# Designing a nanobody against an enterococcal NTF2 family protein

A tryptophan, with its broad indole ring, lies among methionines and histidines at this site on a nuclear transport factor 2 family protein from an unclassified Enterococcus. All structures and binding outcomes here come from computer prediction, not from experiment.

Target sequence, possibly a single domain: MKKSEETMVLMAYRNHYRWMIEADIEKLEQSLAPTFFLQHMSGLKQEKAVWLAEIASGGMNYLASHEDWVDTKIEGEKAELVGRNKVEAIIHENQGTWRLQLKMSFEKINGQWIILQAIASMY

Starting nanobody: QVQLVESGGGLVQPGGRLRLSCAASGFKLRILEMQWYRQSPGTERELVAAIRMDSGRTDYGDSVKGRFTISRDNAKTTVYLEMNSLKPEDTATYYCSALTPYPYYWGRGTQVTVSS

Numbering is sequential along each chain, not an antibody scheme. Substituted residues belong to the nanobody, and the partners they touch belong to the target. Each round modifies the parent, the best design so far.

## Round 1: Y102V

Q: Y102 in CDR3 rests against target H40, L44, M60, I91 and H92, with a backbone hydrogen bond to M41. What does valine do here?

A: The variant is predicted to bind much more weakly. No reliable complex emerges, probably because valine is too short to span this patch.

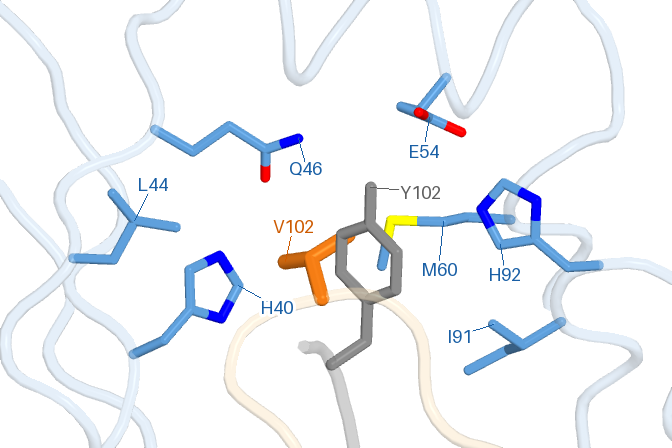
Y102V near target H40, M60 and H92, with the old side chain gray, the new orange and the target blue. The close-ups each come from a single predicted structure, whose polar contacts are dashed; the discussion ignores those that don't recur across predictions.

## Round 2: P103L

Q: P103 in CDR3 touches target W98. How does leucine compare?

A: It is predicted to bind much more tightly and becomes the parent. Leucine reaches M41 and I91 as well as W98, likely filling hydrophobic space that proline leaves open.

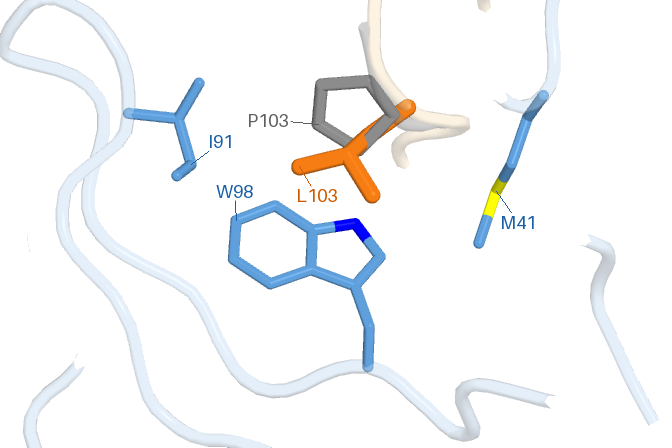
P103L with target M41, I91 and W98.

## Round 3: Y104W

Q: Y104 in CDR3 contacts target M41 and M122, and its backbone hydrogen-bonds to W98. What follows from a larger ring?

A: The design is predicted to bind much more weakly. Tryptophan keeps those contacts, but nanobody Y102 loses its backbone bond to M41, suggesting that the bulk displaces the loop.

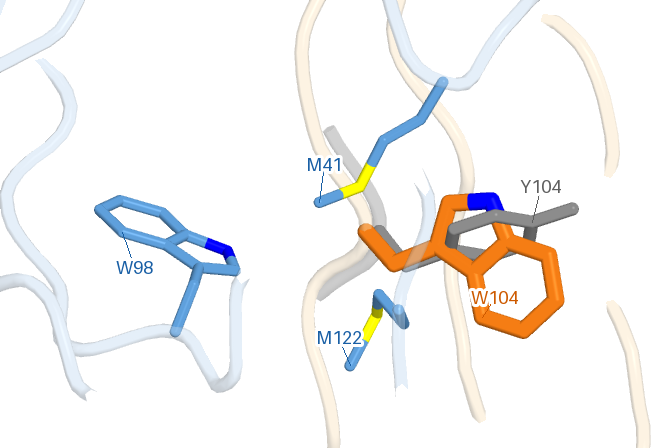
Y104W with target M41, W98 and M122.

## Round 4: T100D

Q: T100 in CDR3 only grazes target S42. What happens with aspartate?

A: This variant is predicted to bind more tightly and is carried forward. Aspartate merely brushes S42 and N94, so the contacts leave the gain unexplained.

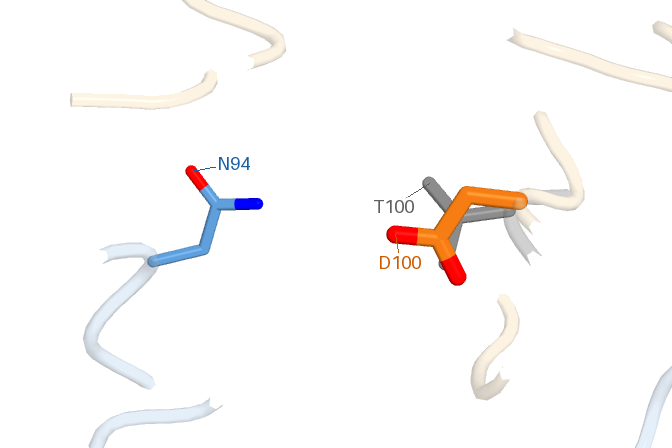
T100D beside target N94.

## Round 5: L99I

Q: L99 in CDR3 lies against target M41 and S42. How does its isomer fare?

A: Isoleucine is predicted to bind more weakly. It keeps both partners, but nanobody Y105 loses contact with target N94. Branching nearer the backbone may shift the loop.

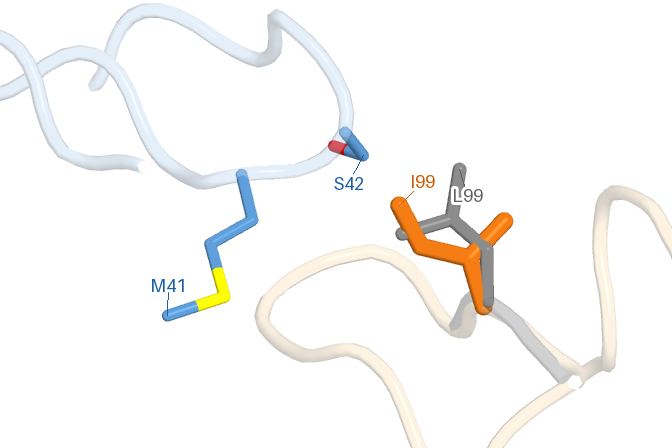
L99I with target M41 and S42.

## Round 6: K28Y

Q: K28 in CDR1 touches target E93 and N94, forming a salt bridge with E93. What does tyrosine change?

A: The nanobody is predicted to bind more weakly. Tyrosine only leans on E93, and although nanobody Y105 gains a hydrogen bond to N94, position 28 probably suffers from having no polar partner.

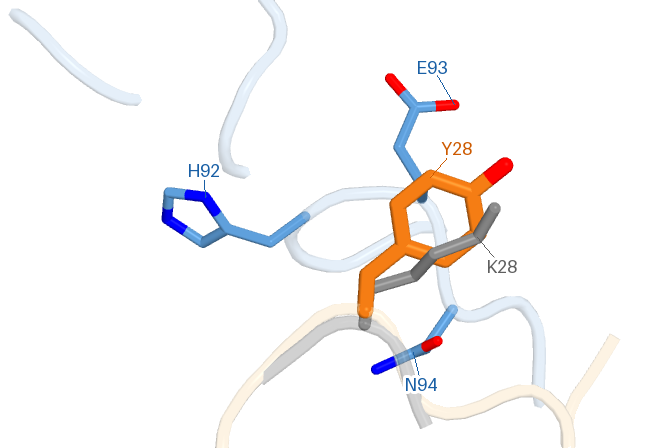
K28Y near target H92, E93 and N94.

## Round 7: P101H+Y105S

Q: In CDR3, the backbone of P101 hydrogen-bonds to target S42, while Y105 covers N94 and W98. What if both change?

A: The pair is predicted to bind much more weakly, with no dependable pose. Lost proline rigidity or lost aromatic contact could be responsible; this round cannot separate them.

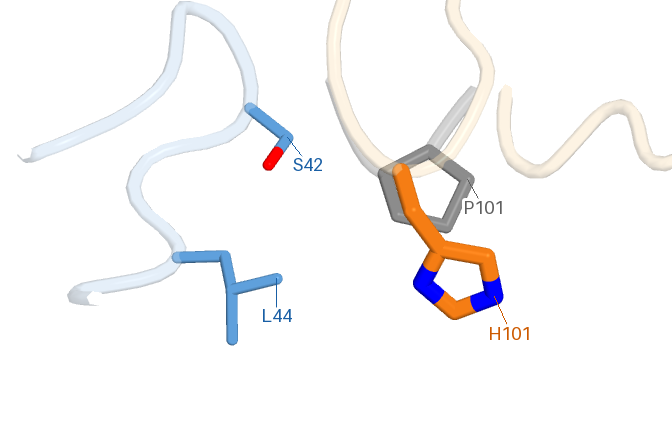
P101H near target S42 and L44.

## Round 8: G26M

Q: G26 in CDR1 just brushes target N94. What does adding a side chain do?

A: The variant is predicted to bind about as tightly, and the parent stays. Methionine also makes only glancing contact, suggesting a peripheral position.

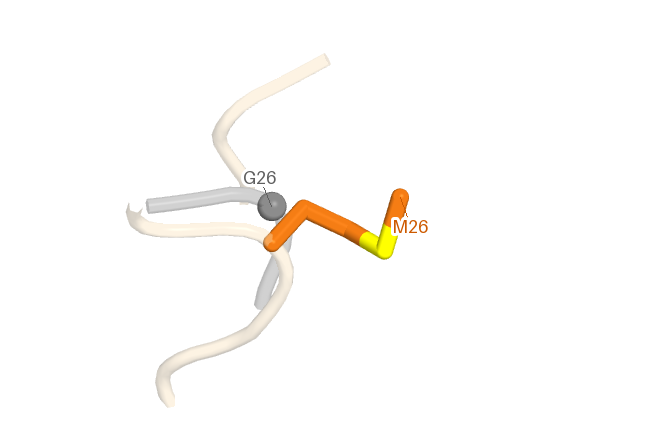
G26M, with no target residue close enough to draw.

## Round 9: Y102R

Q: Y102 now contacts target H40, M60, I91 and H92, hydrogen-bonding to H92 and the M41 backbone. How does arginine perform?

A: It is predicted to bind much more weakly. No trustworthy pose results; a flexible, charged chain probably suits this partly hydrophobic patch poorly.

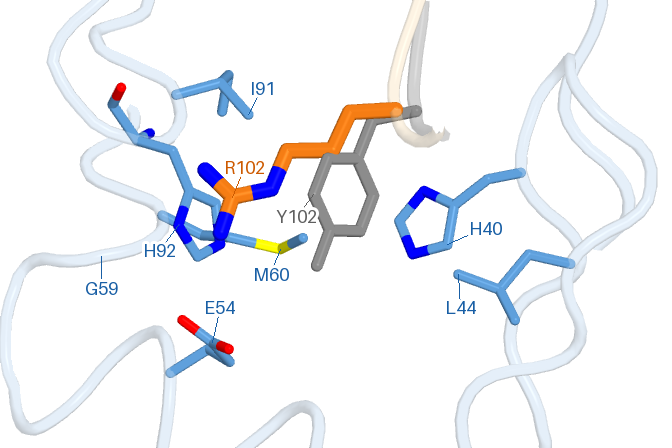
Y102R laid onto the parent's pose, near target H40, M60, I91 and H92.

## Round 10: Y102T

Q: With Y102 making those same contacts, what comes of threonine, which also carries a hydroxyl?

A: This design is predicted to bind much more weakly. Threonine retains only H40 and the M41 backbone bond. Nanobody Q1 and V2 gain hydrogen bonds to target Q95 and N94, but these apparently cannot replace the ring.

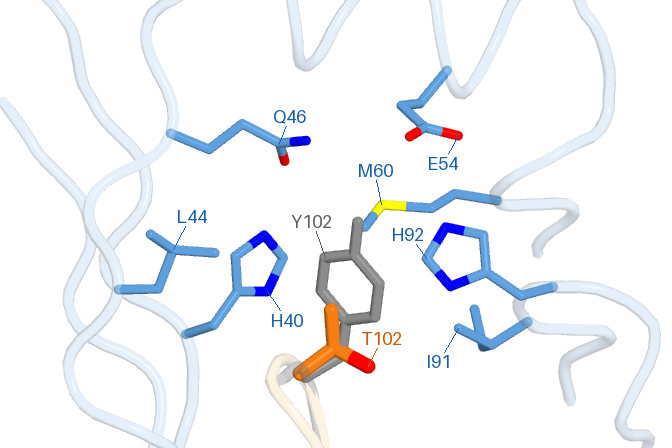
Y102T near target H40, M60, I91 and H92.

## Round 11: L29D+R30P

Q: In CDR1, L29 rests on target H92, and R30 has no lasting contact. How do aspartate and proline fare together?

A: They are predicted to bind more tightly, giving a new parent. D29 hydrogen-bonds to H92, while P30 stays clear of the target. Nanobody Y102 loses its H92 hydrogen bond and I91 contact, and Q1 and V2 bond to target Q95 and N94. Polar pairing or a stiffer loop may help, but neither substitution is tested alone.

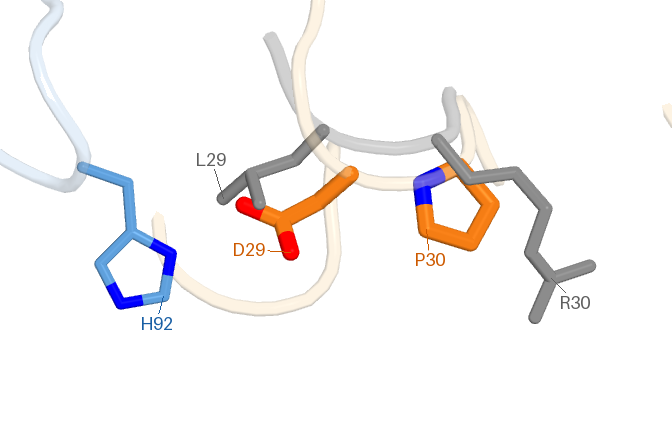
L29D+R30P near target H92.

## Round 12: Y105N

Q: Y105 lies over target N94 and W98. What is the effect of asparagine?

A: Predicted binding is about unchanged, so tyrosine stays. N105 and nanobody Q1 both form hydrogen bonds to N94, which may offset the lost ring.

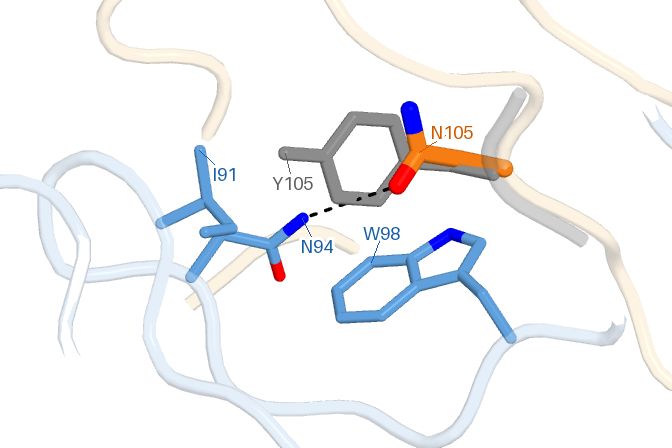
Y105N near target I91, N94 and W98.

## Round 13: K28N

Q: K28 still touches target E93 and forms its salt bridge. What about a neutral amide?

A: The variant is predicted to bind about as well, and lysine remains. Asparagine hydrogen-bonds to the H92 backbone instead. Taken with K28Y, this suggests that a polar link matters more than the charge.

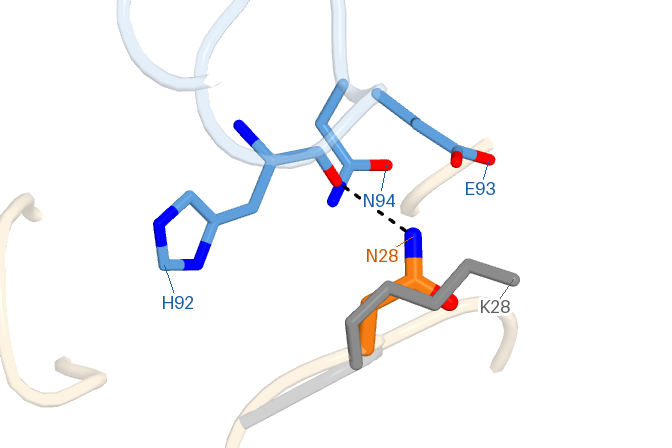
K28N near target H92, E93 and N94.

## Round 14: Y102R

Q: In the current parent, Y102 touches target H40, L44, M60 and H92, plus the M41 backbone. How does arginine do in this setting?

A: It is predicted to bind more weakly, though the drop is smaller than before. Arginine keeps H40, H92 and the backbone bond, and adds a hydrogen bond to H92. It misses L44 and M60, the likely cost.

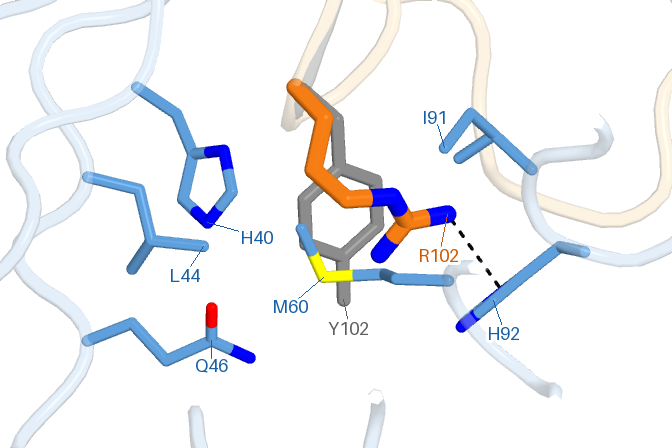
Y102R near target H40, L44, M60 and H92.

## Round 15: L103P

Q: L103 nestles against target M41, I91 and W98. What does restoring proline do in this parent?

A: The reversion is predicted to bind much more weakly and yields no convincing pose. This mirrors round 2 and supports a need for leucine's hydrophobic reach.

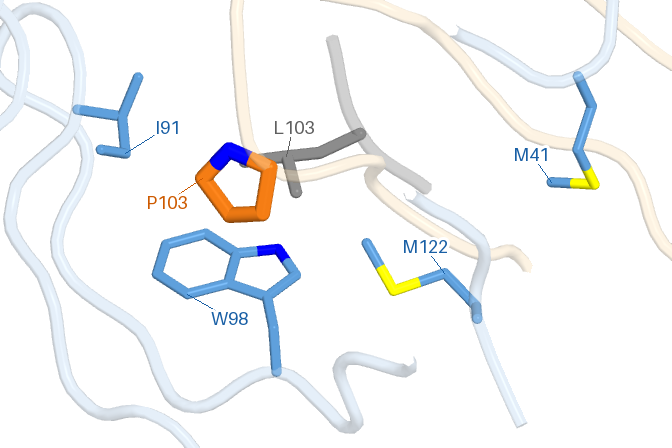
L103P near target M41, I91 and W98.

## Round 16: Y105A

Q: Y105 still covers target N94 and W98. What happens with just a methyl group?

A: Alanine is predicted to bind more weakly. It scarcely reaches N94, and nanobody Q1 and V2 lose their bonds to Q95 and N94, though V2 gains one to E93. Unlike asparagine, alanine seems to offer nothing in exchange for the ring.

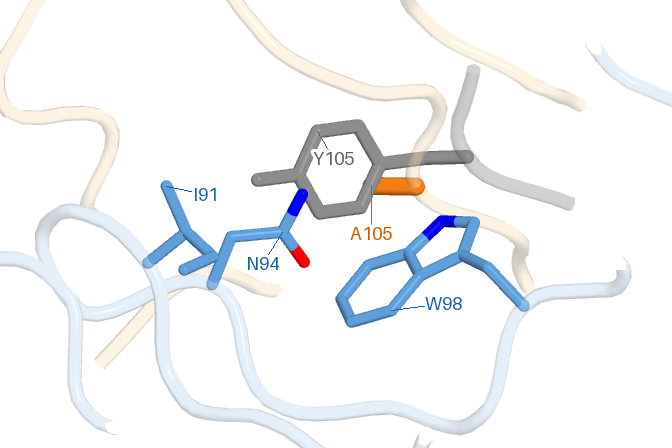
Y105A near target I91, N94 and W98.

## The resulting design

The best design carries L29D+R30P+T100D+P103L. It is predicted to bind much more tightly than the start, with a confidently modelled interface.

Final nanobody: QVQLVESGGGLVQPGGRLRLSCAASGFKDPILEMQWYRQSPGTERELVAAIRMDSGRTDYGDSVKGRFTISRDNAKTTVYLEMNSLKPEDTATYYCSALDPYLYYWGRGTQVTVSS

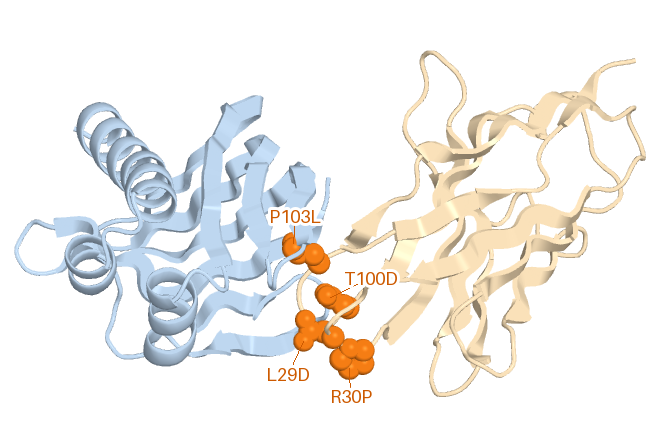
The final complex, with the target pale blue, the nanobody pale orange and the changed side chains as orange spheres.

## What this target wants

The predictions favor a hydrophobic CDR3 core: tyrosine at 102 across target H40, L44, M60 and H92, and leucine at 103 against M41, I91 and W98. Flanking L99 and Y104 both meet target M41, while nanobody backbone bonds to M41, S42 and W98 appear to anchor the loop.

At the edge, they favor a polar link from position 28, through lysine or asparagine, and either tyrosine or asparagine at 105 beside target N94. D100 and the D29+P30 pair are also preferred, for less certain reasons.

They disfavor small or positively charged residues at 102, proline at 103, isoleucine at 99, tryptophan at 104, tyrosine at 28, alanine at 105 and the combination P101H+Y105S.